# Reshaping an antibody's interface with Contactin-1

Contactin-1 is a cell adhesion protein of the nervous system, and the target here was one Ig-like C2-type domain of the human protein. The site lay across several beta strands and the loops beside them, and the binder was an antibody Fv.

Target sequence: PTFEMNPMKKKILAAKGGRVIIECKPKAAPKPKFSWSKGTEWLVNSSRILIWEDGSLEINNITRNDGGIYTCFAENNRGKANSTGTLV

Starting Fv: VH: QVQLVQSGAEVKKPGASVKVSCKGSGYTFTDYTLHWVRQAPGQRLEWIGEINTKDGKTKYNQKFKGRVTLTVDISASTAYMELSSLRSEDTAVYYCARLWTFSSPTPFPQIWGQGTLVTVSS VL: DVVMTQSPLSLPVTPGEPASISCRSSQSLLDDNDIDVLNWYLQKPGQSPQLLIYGAEWRDSGVPDRFSGSGSGTDFTLKISRVEAEDVGVYYCMQDFDETPTFGQGTKVEIK

Co-folded model of the target and the binder:
Amino acid sequence: PTFEMNPMKKKILAAKGGRVIIECKPKAAPKPKFSWSKGTEWLVNSSRILIWEDGSLEINNITRNDGGIYTCFAENNRGKANSTGTLV
Amino acid sequence: QVQLVQSGAEVKKPGASVKVSCKGSGYTFTDYTLHWVRQAPGQRLEWIGEINTKDGKTKYNQKFKGRVTLTVDISASTAYMELSSLRSEDTAVYYCARLWTFSSPTPFPQIWGQGTLVTVSS
Amino acid sequence: DVVMTQSPLSLPVTPGEPASISCRSSQSLLDDNDIDVLNWYLQKPGQSPQLLIYGAEWRDSGVPDRFSGSGSGTDFTLKISRVEAEDVGVYYCMQDFDETPTFGQGTKVEIK
């Protein structure tokens, strides 16, 4: 996979109590597996945080504690890549 | 349960070599790059180098290039740092660590070994 | 190599008072993602360093709210809003921008 032409948005703005969807759309064949991190922690699916099959990350009921550096990881049998952005 | 356990303290004479081991347990050893950092008494932390535990590829601080060799034994889940041509200023506590870095942003708790004191004296 | 310069090098503090530590880099640490690649660590007495702040401003998991980071480019600041006894130790900034990570000299924070 590669993010050379399709990097994550560098800055993602969100309002308290709102919902944000962060896209992760690398060029990859075959379709990669997606993982997400915030800082030094893996994100996992919950009622509030959803990782979709298309790679998108959805965060609901935003608080200021959701601010940080988010990284999307994409991997298939041809390789792996990542892209990083900041949620403010 | 995830830990890095280093070999014991060493006393060496100038001109000798030292080899410090770092055994990882409680995690998949080959998933993480290992870093080596030292701290001489009263001095700042100093990065020595890193090794990719899967393929053995290394990066070294240029200050130590030529004197340091980093290796891994994957079957033993153990990394090694060998420093040759020892001098008195190499007296320090040597650490292995799984460091989180922006160039390798895979998340994990940072874990440092307990440190290995290497004393170089005549 | 990127030179990291901290000030002050020694910072005696009274518990409950604020503390501020400066870190200056010899070149910009702003990367292609508009992220300042600067981390703050605390090494408590007898312990290995622990990460406090990543990316100049973001607290690592479990780090108390009294710690905050700010700055961009070449000038960075770590603040402790109300120093507690457990905050004693040596604070380091570290750049992770180029091929060779480098640390500041350290700032020893101790109770006066």
């Amino acid at each position: 996979p590669t993010f050379e032409m399709n990097p994550m948005k560098k800055k993602i703005l969100a309002a308290k109590g709102g919902r944000v969807i962060i896209e992760c759309k690398p060029k990859a064949a075959p379709k990669p597996k997606f993982s997400w991190s915030k800082g030094t922690e893996w994100l996992v699916n919950s009622s509030r945080i959803l990782i979709w099959e298309d790679g998108s990350l959805e965060i609901n009921n935003i608080t200021r504690n959701d601010g940080g550096i988010y990284t999307c990881f994409a991997e298939n049998n041809r390789g792996k890549a990542n892209s990083t952005g900041t949620l403010v | 349960q995830v830990q890095l356990v280093q070999s014991g303290a060493e006393v060496k004479k100038p001109g000798a070599s030292v080899k410090v081991s770092c055994k990882g347990s409680g995690y998949t050893f080959t998933d993480y790059t290992l870093h080596w950092v030292r701290q001489a008494p009263g001095q700042r932390l100093e990065w020595i180098g890193e090794i990719n535990t899967k393929d053995g590829k290394t990066k070294y601080n240029q200050k130590f290039k030529g004197r340091v060799t980093l290796t891994v034994d994957i079957s033993a889940s153990t990394a090694y740092m060998e420093l040759s041509s020892l001098r008195s200023e190499d007296t320090a506590v040597y650490y292995c660590a799984r460091l989180w870095t922006f160039s390798s942003p895979t998340p994990f708790p940072q874990i440092w070994g307990q440190g290995t004191l290497v004393t170089v004296s005549s | 190599d990127v030179v990291m310069t901290q000030s002050p090098l020694s910072l005696p503090v009274t518990p409950g008072e604020p503390a501020s530590i400066s870190c200056r880099s010899s070149q910009s640490l702003l990367d292609d993602n508009d992220i300042d690649v600067l981390n703050w660590y605390l090494q408590k007495p007898g312990q290995s360093p622990q990460l406090l702040i990543y990316g100049a401003e973001w607290r690592d998991s479990g780090v108390p709210d009294r710690f905050s980071g700010s700055g961009s480019g070449t000038d960075f600041t770590l603040k402790i809003s109300r120093v507690e006894a457990e905050d004693v130790g040596v604070y380091y900034c570290m750049q992770d921008f180029d091929e060779t990570p480098t640390f500041g000299q350290g700032t020893k924070v101790e109770i006066k």

All structures described here were predicted, and every verdict on binding was computed from those structures rather than measured. Numbering runs sequentially along each chain. Antibody residues carry a VH or VL label, and unlabelled residues belong to the target.

In the starting model, CDR-H3 covered the stretch from Gly39 to Trp42 and reached Ile69, Thr71 and Phe73. VL approached Ile69 too, and formed hydrogen bonds with Lys10, Thr40 and Glu41. Each trial modified the best design so far, called the parent.

## Trial 1: VL Y54V/S61Y

With VL Y54V/S61Y, the modelled interface deteriorated, so the parent stayed. VL Tyr54, a framework residue, had rested against Gly39 and Ile69, whereas the shorter valine only grazed Thr40 and Ile69. In CDR-L2, VL Tyr61 still touched Glu41 but lacked serine's hydrogen bond to it. Either loss could have been responsible.

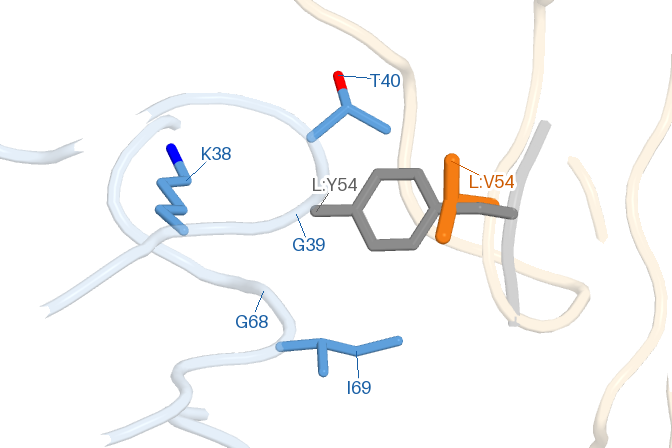
VL Y54V near Gly39, Thr40 and Ile69, with the old side chain in gray, the new one in orange and target residues in blue. The close-ups each come from a single predicted structure, whose polar contacts are dashed; only those that persist from model to model count as bonds in the text.

## Trial 2: VH T106E

VH T106E left computed binding about the same and was not kept. This CDR-H3 position traded threonine's contact with Trp42 for glutamate's with Phe73, while VH Trp100 lost its packing against Gly39. Exchanging one aromatic neighbour for another may have been a roughly even trade.

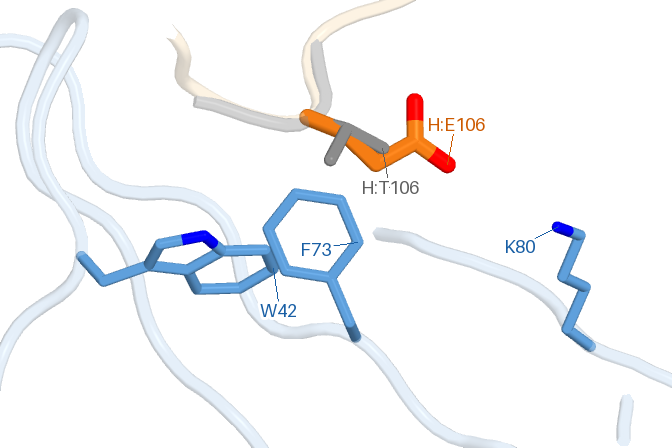
VH T106E beside Trp42, Phe73 and Lys80.

## Trial 3: VH P105S / VL W58V

By the model, VH P105S / VL W58V was far less likely to bind, and the parent was retained. VH Pro105 had sat against Thr71 and Phe73, and VL Trp58 in CDR-L2 had covered Gly67, Gly68, Ile69 and Thr86. The variant could not be placed reliably on the target. A looser CDR-H3 and the loss of a broad aromatic surface were both plausible causes.

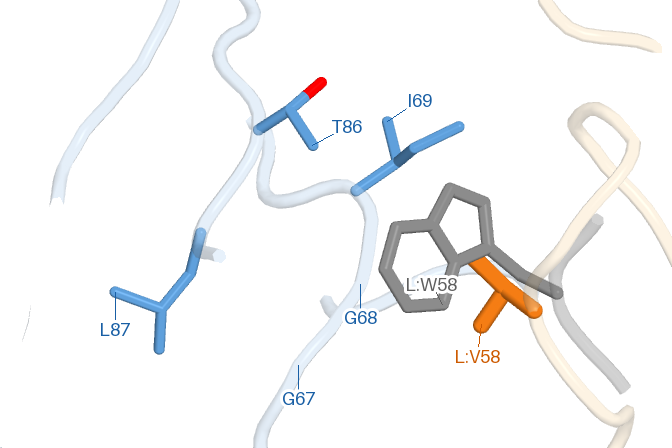
VL W58V with Gly67, Gly68, Ile69 and Thr86.

## Trial 4: VH F102I

With VH F102I, the modelled interface improved, and the variant became the parent. Both side chains at this CDR-H3 position leaned on Ile69, and elsewhere VH Thr106 eased away from Trp42. A smaller aliphatic group may have fitted Ile69 more comfortably than a ring, though the contacts alone did not explain the gain.

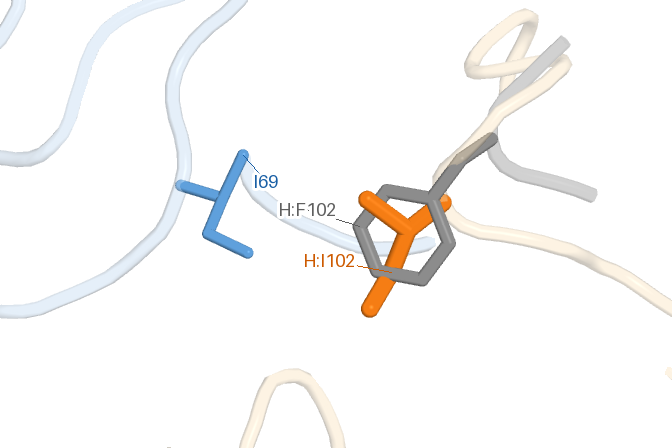
VH F102I next to Ile69.

## Trial 5: VH P107V / VL N33Y

Computed binding went down sharply with VH P107V / VL N33Y, and the pair was dropped. VH Pro107 had nestled among Ser37, Thr40, Glu41, Trp42 and Phe73, while VL Asn33 in CDR-L1 only brushed Lys10 and Thr84. No dependable binding geometry emerged. The proline's central position and rigid ring made its loss the likelier cause, but neither substitution was tested alone.

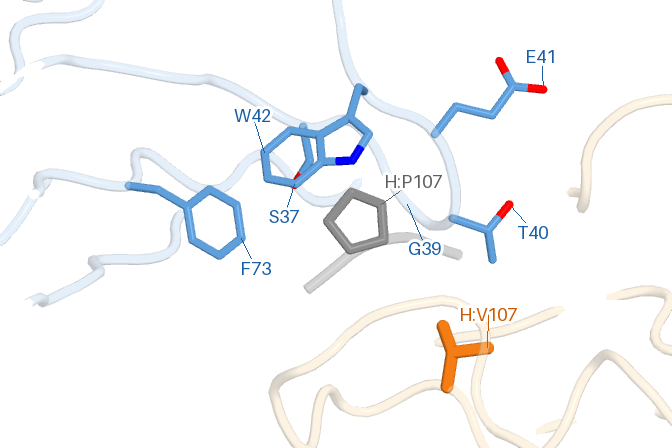
VH P107V, laid onto the parent's pose, among Ser37, Thr40, Glu41, Trp42 and Phe73.

## Trial 6: VH T106R / VL D34G

VH T106R / VL D34G was expected to reduce affinity, so the parent stood. Where threonine had lightly touched Trp42 and Phe73, VH Arg106 brought a positive charge close to Lys80, and VH Pro105 lost its contact with Thr71. In CDR-L1, glycine removed the acidic side chain of VL Asp34 from the edge of Lys10 and Lys11. Both changes plausibly worsened the charge match.

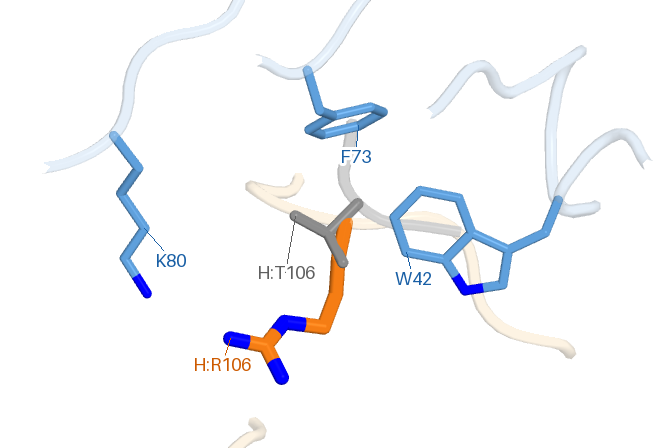
VH T106R near Trp42, Phe73 and Lys80.

## Trial 7: VH T106V / VL G55F

The modelled interface deteriorated severely with VH T106V / VL G55F, and neither substitution was kept. VH Thr106 had skimmed Trp42 and Phe73, and VL Gly55 in CDR-L2 had just reached Ile69. Valine is about threonine's size, so crowding from the new phenylalanine seemed the stronger suspect. The variant's placement was too uncertain to check this.

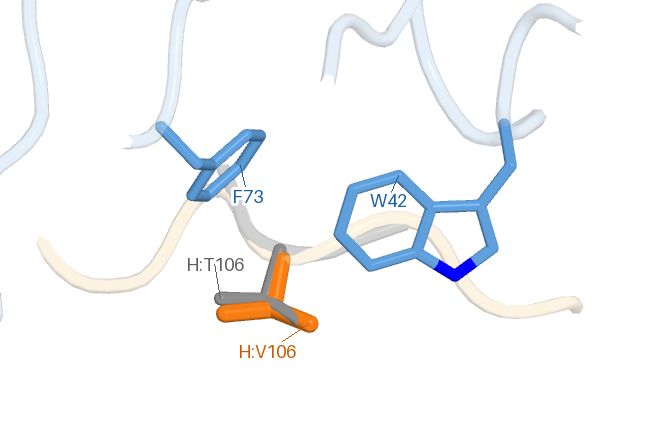
VH T106V alongside Trp42 and Phe73.

## Trial 8: VL N33R/W58F

VL N33R/W58F was expected to enhance affinity, and both substitutions joined the parent. VL Phe58 covered Gly67, Gly68, Ile69 and Thr86 as tryptophan had, suggesting that a smaller ring sufficed for this glycine-rich patch. VL Arg33, like the asparagine before it, made only glancing contact with Lys10 and Thr84, but neighbouring VL Asp34 gained a backbone hydrogen bond to Lys11. The credit could not be assigned to either substitution.

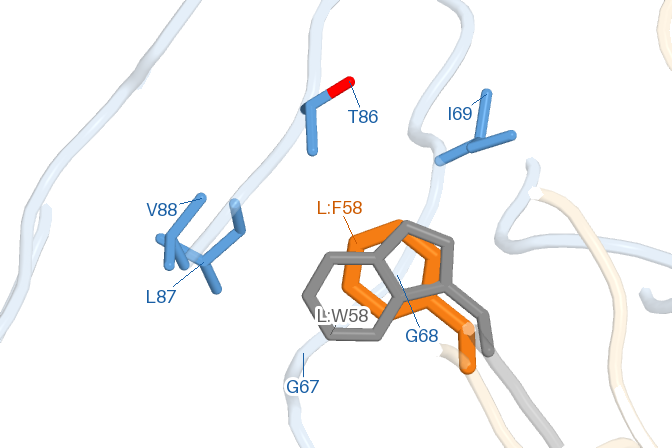
VL W58F by Gly67, Gly68, Ile69 and Thr86.

## Trial 9: VH W100Y/I102P

Computed binding went down with VH W100Y/I102P, leaving the parent in place. VH Tyr100 kept tryptophan's contacts with Gly39 and Thr40, and VH Pro102 still met Ile69. The hydrogen bond from VL Asp34 to Lys11 disappeared, but the contacts did not reveal which substitution mattered.

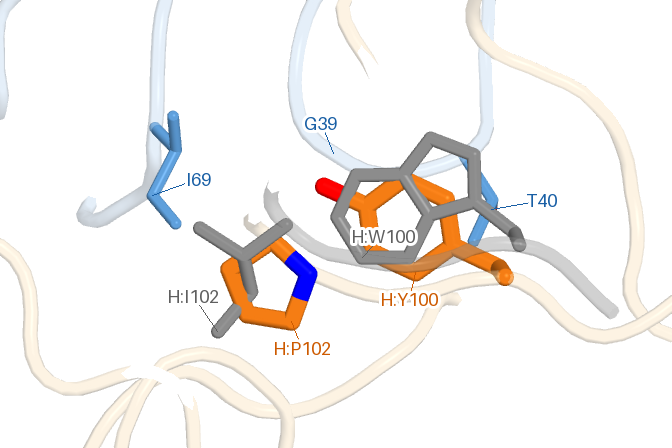
VH W100Y/I102P with Gly39, Thr40 and Ile69.

## Trial 10: VH F108G

VH F108G was expected to hurt binding and was set aside. The main-chain hydrogen bond between this CDR-H3 position and Thr40 survived, and VH Trp100 gained one to the Gly39 backbone. However, the bonds from VL Asp34 to Lys11 and from VL Arg59 to Asn65 were lost, and VH Lys54 came near the similarly charged Lys80. The phenylalanine may have braced the loop and so helped orient the whole Fv.

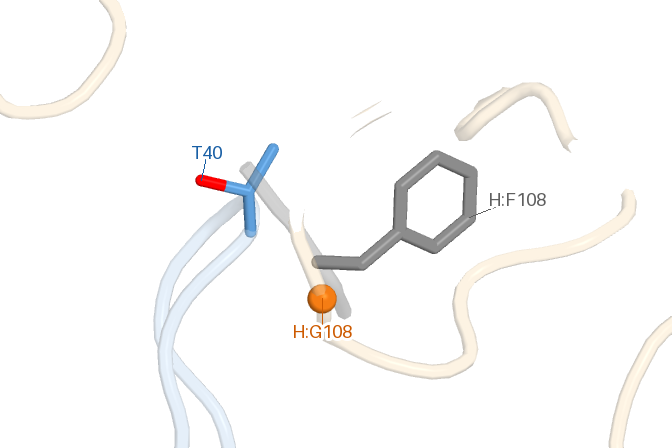
VH F108G beside Thr40.

## Trial 11: VL I35T/F58L

VL I35T/F58L made the Fv much less likely to bind, by the model, and was discarded. In CDR-L1, VL Ile35 had pressed against Ile69, whereas threonine hydrogen-bonded to Thr86. VL Leu58 still reached Gly68 and Ile69 but no longer Gly67 or Thr86.

Hydrogen bonds from VL to Lys10, Lys11 and Asn65 also vanished, and new contacts with Gly39, Asn82 and Lys10 evidently did not compensate. Together, the substitutions may have left too little hydrophobic cover around Ile69.

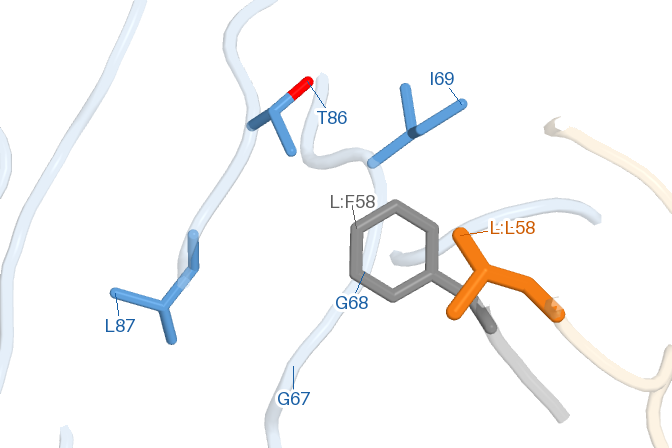
VL F58L near Gly67, Gly68, Ile69 and Thr86.

## Trial 12: VH I102P/T106E

Computed binding went up with VH I102P/T106E, which became the parent. VH Pro102 maintained the contact with Ile69, and VH Glu106 settled against Phe73, which threonine had only grazed. The bond from VL Asp34 to Lys11 was lost, so it was apparently dispensable.

Proline may have stiffened the loop, and glutamate may have suited nearby Lys80. Yet T106E alone had made little difference in an earlier parent, and I102P was never tried alone, so the gain could be credited only to the pair.

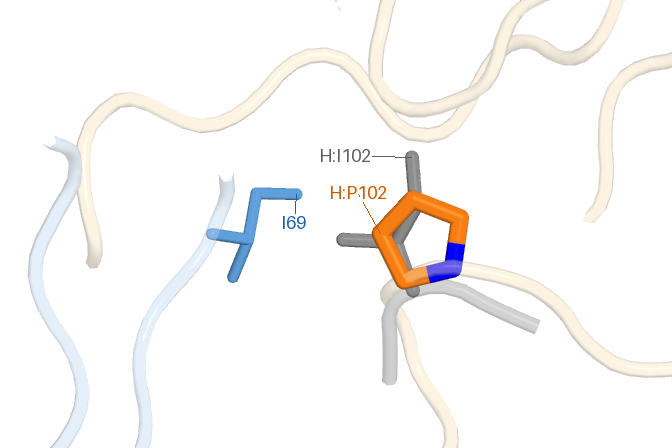
VH I102P next to Ile69.

## Trial 13: VH F108Y / VL Y54F

VH F108Y / VL Y54F, which added a hydroxyl to one ring and removed it from another, was expected to reduce affinity and was not adopted. VH Tyr108 preserved the main-chain bond with Thr40. VL Phe54 held Gly39 and Ile69 but lost the parent's contact with Gly68. That loss may have contributed, even though VL Arg33 gained packing against Thr84 and VL Arg59 moved clear of the positively charged Arg64.

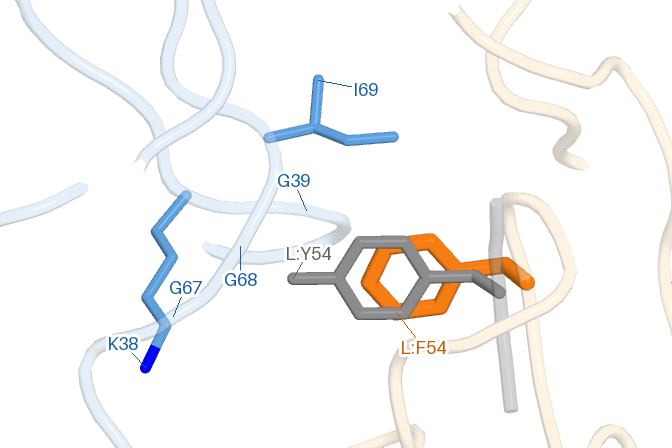
VL Y54F with Gly39, Gly68 and Ile69.

## Trial 14: VH W100Y

With VH W100Y alone, the modelled interface deteriorated, and tryptophan stayed. Both rings lay against Gly39 and Thr40, so the contacts offered no clear explanation. The broader indole may have covered this loop more fully, which would also fit trial 9.

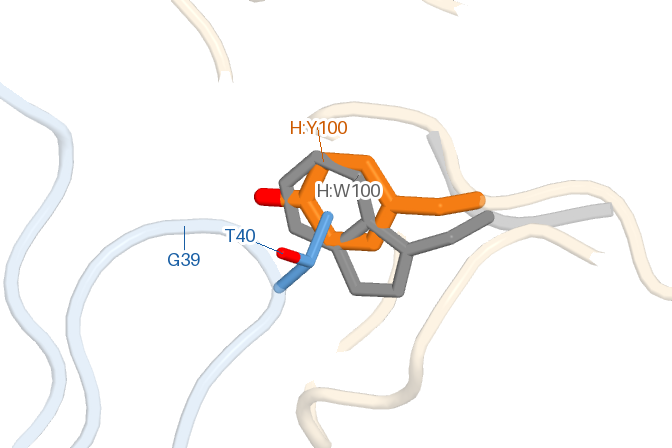
VH W100Y beside Gly39 and Thr40.

## Trial 15: VL S61K

VL S61K left predicted affinity essentially unchanged, and the parent was kept. Lysine replaced serine's hydrogen bond to Glu41 with packing and a salt bridge, while VL Arg33 gained contact with Thr84. The cost of desolvating and ordering a long side chain may have cancelled the attraction.

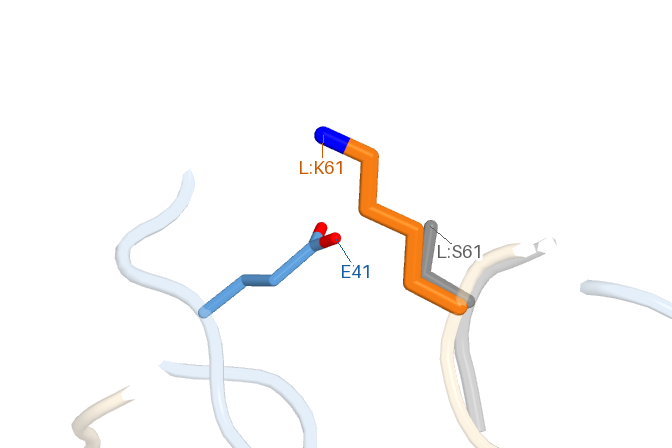
VL S61K near Glu41.

## The resulting design

The best design came from trial 12 and carried VH F102P/T106E and VL N33R/W58F relative to the start. By the model, it was far more likely to bind than the starting Fv, and its interface was predicted with confidence.

Final Fv: VH: QVQLVQSGAEVKKPGASVKVSCKGSGYTFTDYTLHWVRQAPGQRLEWIGEINTKDGKTKYNQKFKGRVTLTVDISASTAYMELSSLRSEDTAVYYCARLWTPSSPEPFPQIWGQGTLVTVSS VL: DVVMTQSPLSLPVTPGEPASISCRSSQSLLDDRDIDVLNWYLQKPGQSPQLLIYGAEFRDSGVPDRFSGSGSGTDFTLKISRVEAEDVGVYYCMQDFDETPTFGQGTKVEIK

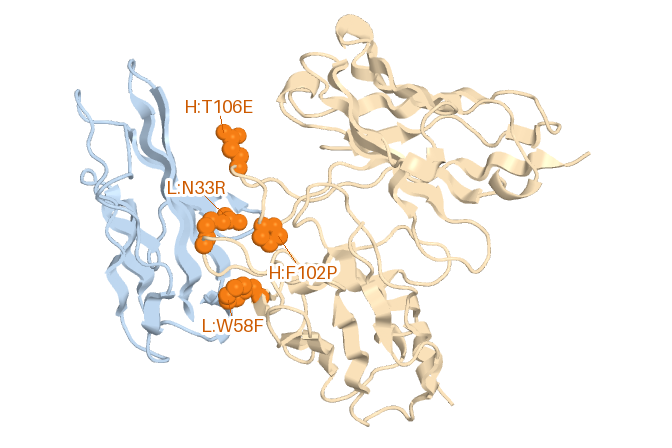
The final complex, with the target in pale blue, the Fv in pale orange and side chains that differ from the start as orange spheres.

## What this target wants from a binder

The predictions favored hydrophobic cover around Ile69 and the neighbouring glycines, supplied by VL Ile35, VL Tyr54, an aromatic ring at VL position 58 and a compact nonpolar residue at VH position 102. Across the Gly39 to Trp42 stretch and Phe73, they favored keeping VH Trp100, VH Pro107 and VH Phe108, with VL Asp60 and VL Ser61 providing hydrogen bonds. VH position 106 accepted glutamate, and VL position 61 tolerated lysine without benefit.

The clearest changes to avoid, by the model, were VH W100Y and VH F108G, each tested alone. Evidence from pairs also argued against replacing VH Pro105 or VH Pro107, enlarging VL Gly55, trimming VL Tyr54, making VL Ile35 polar, putting an aliphatic residue at VL position 58, or bringing positive charge near Lys80.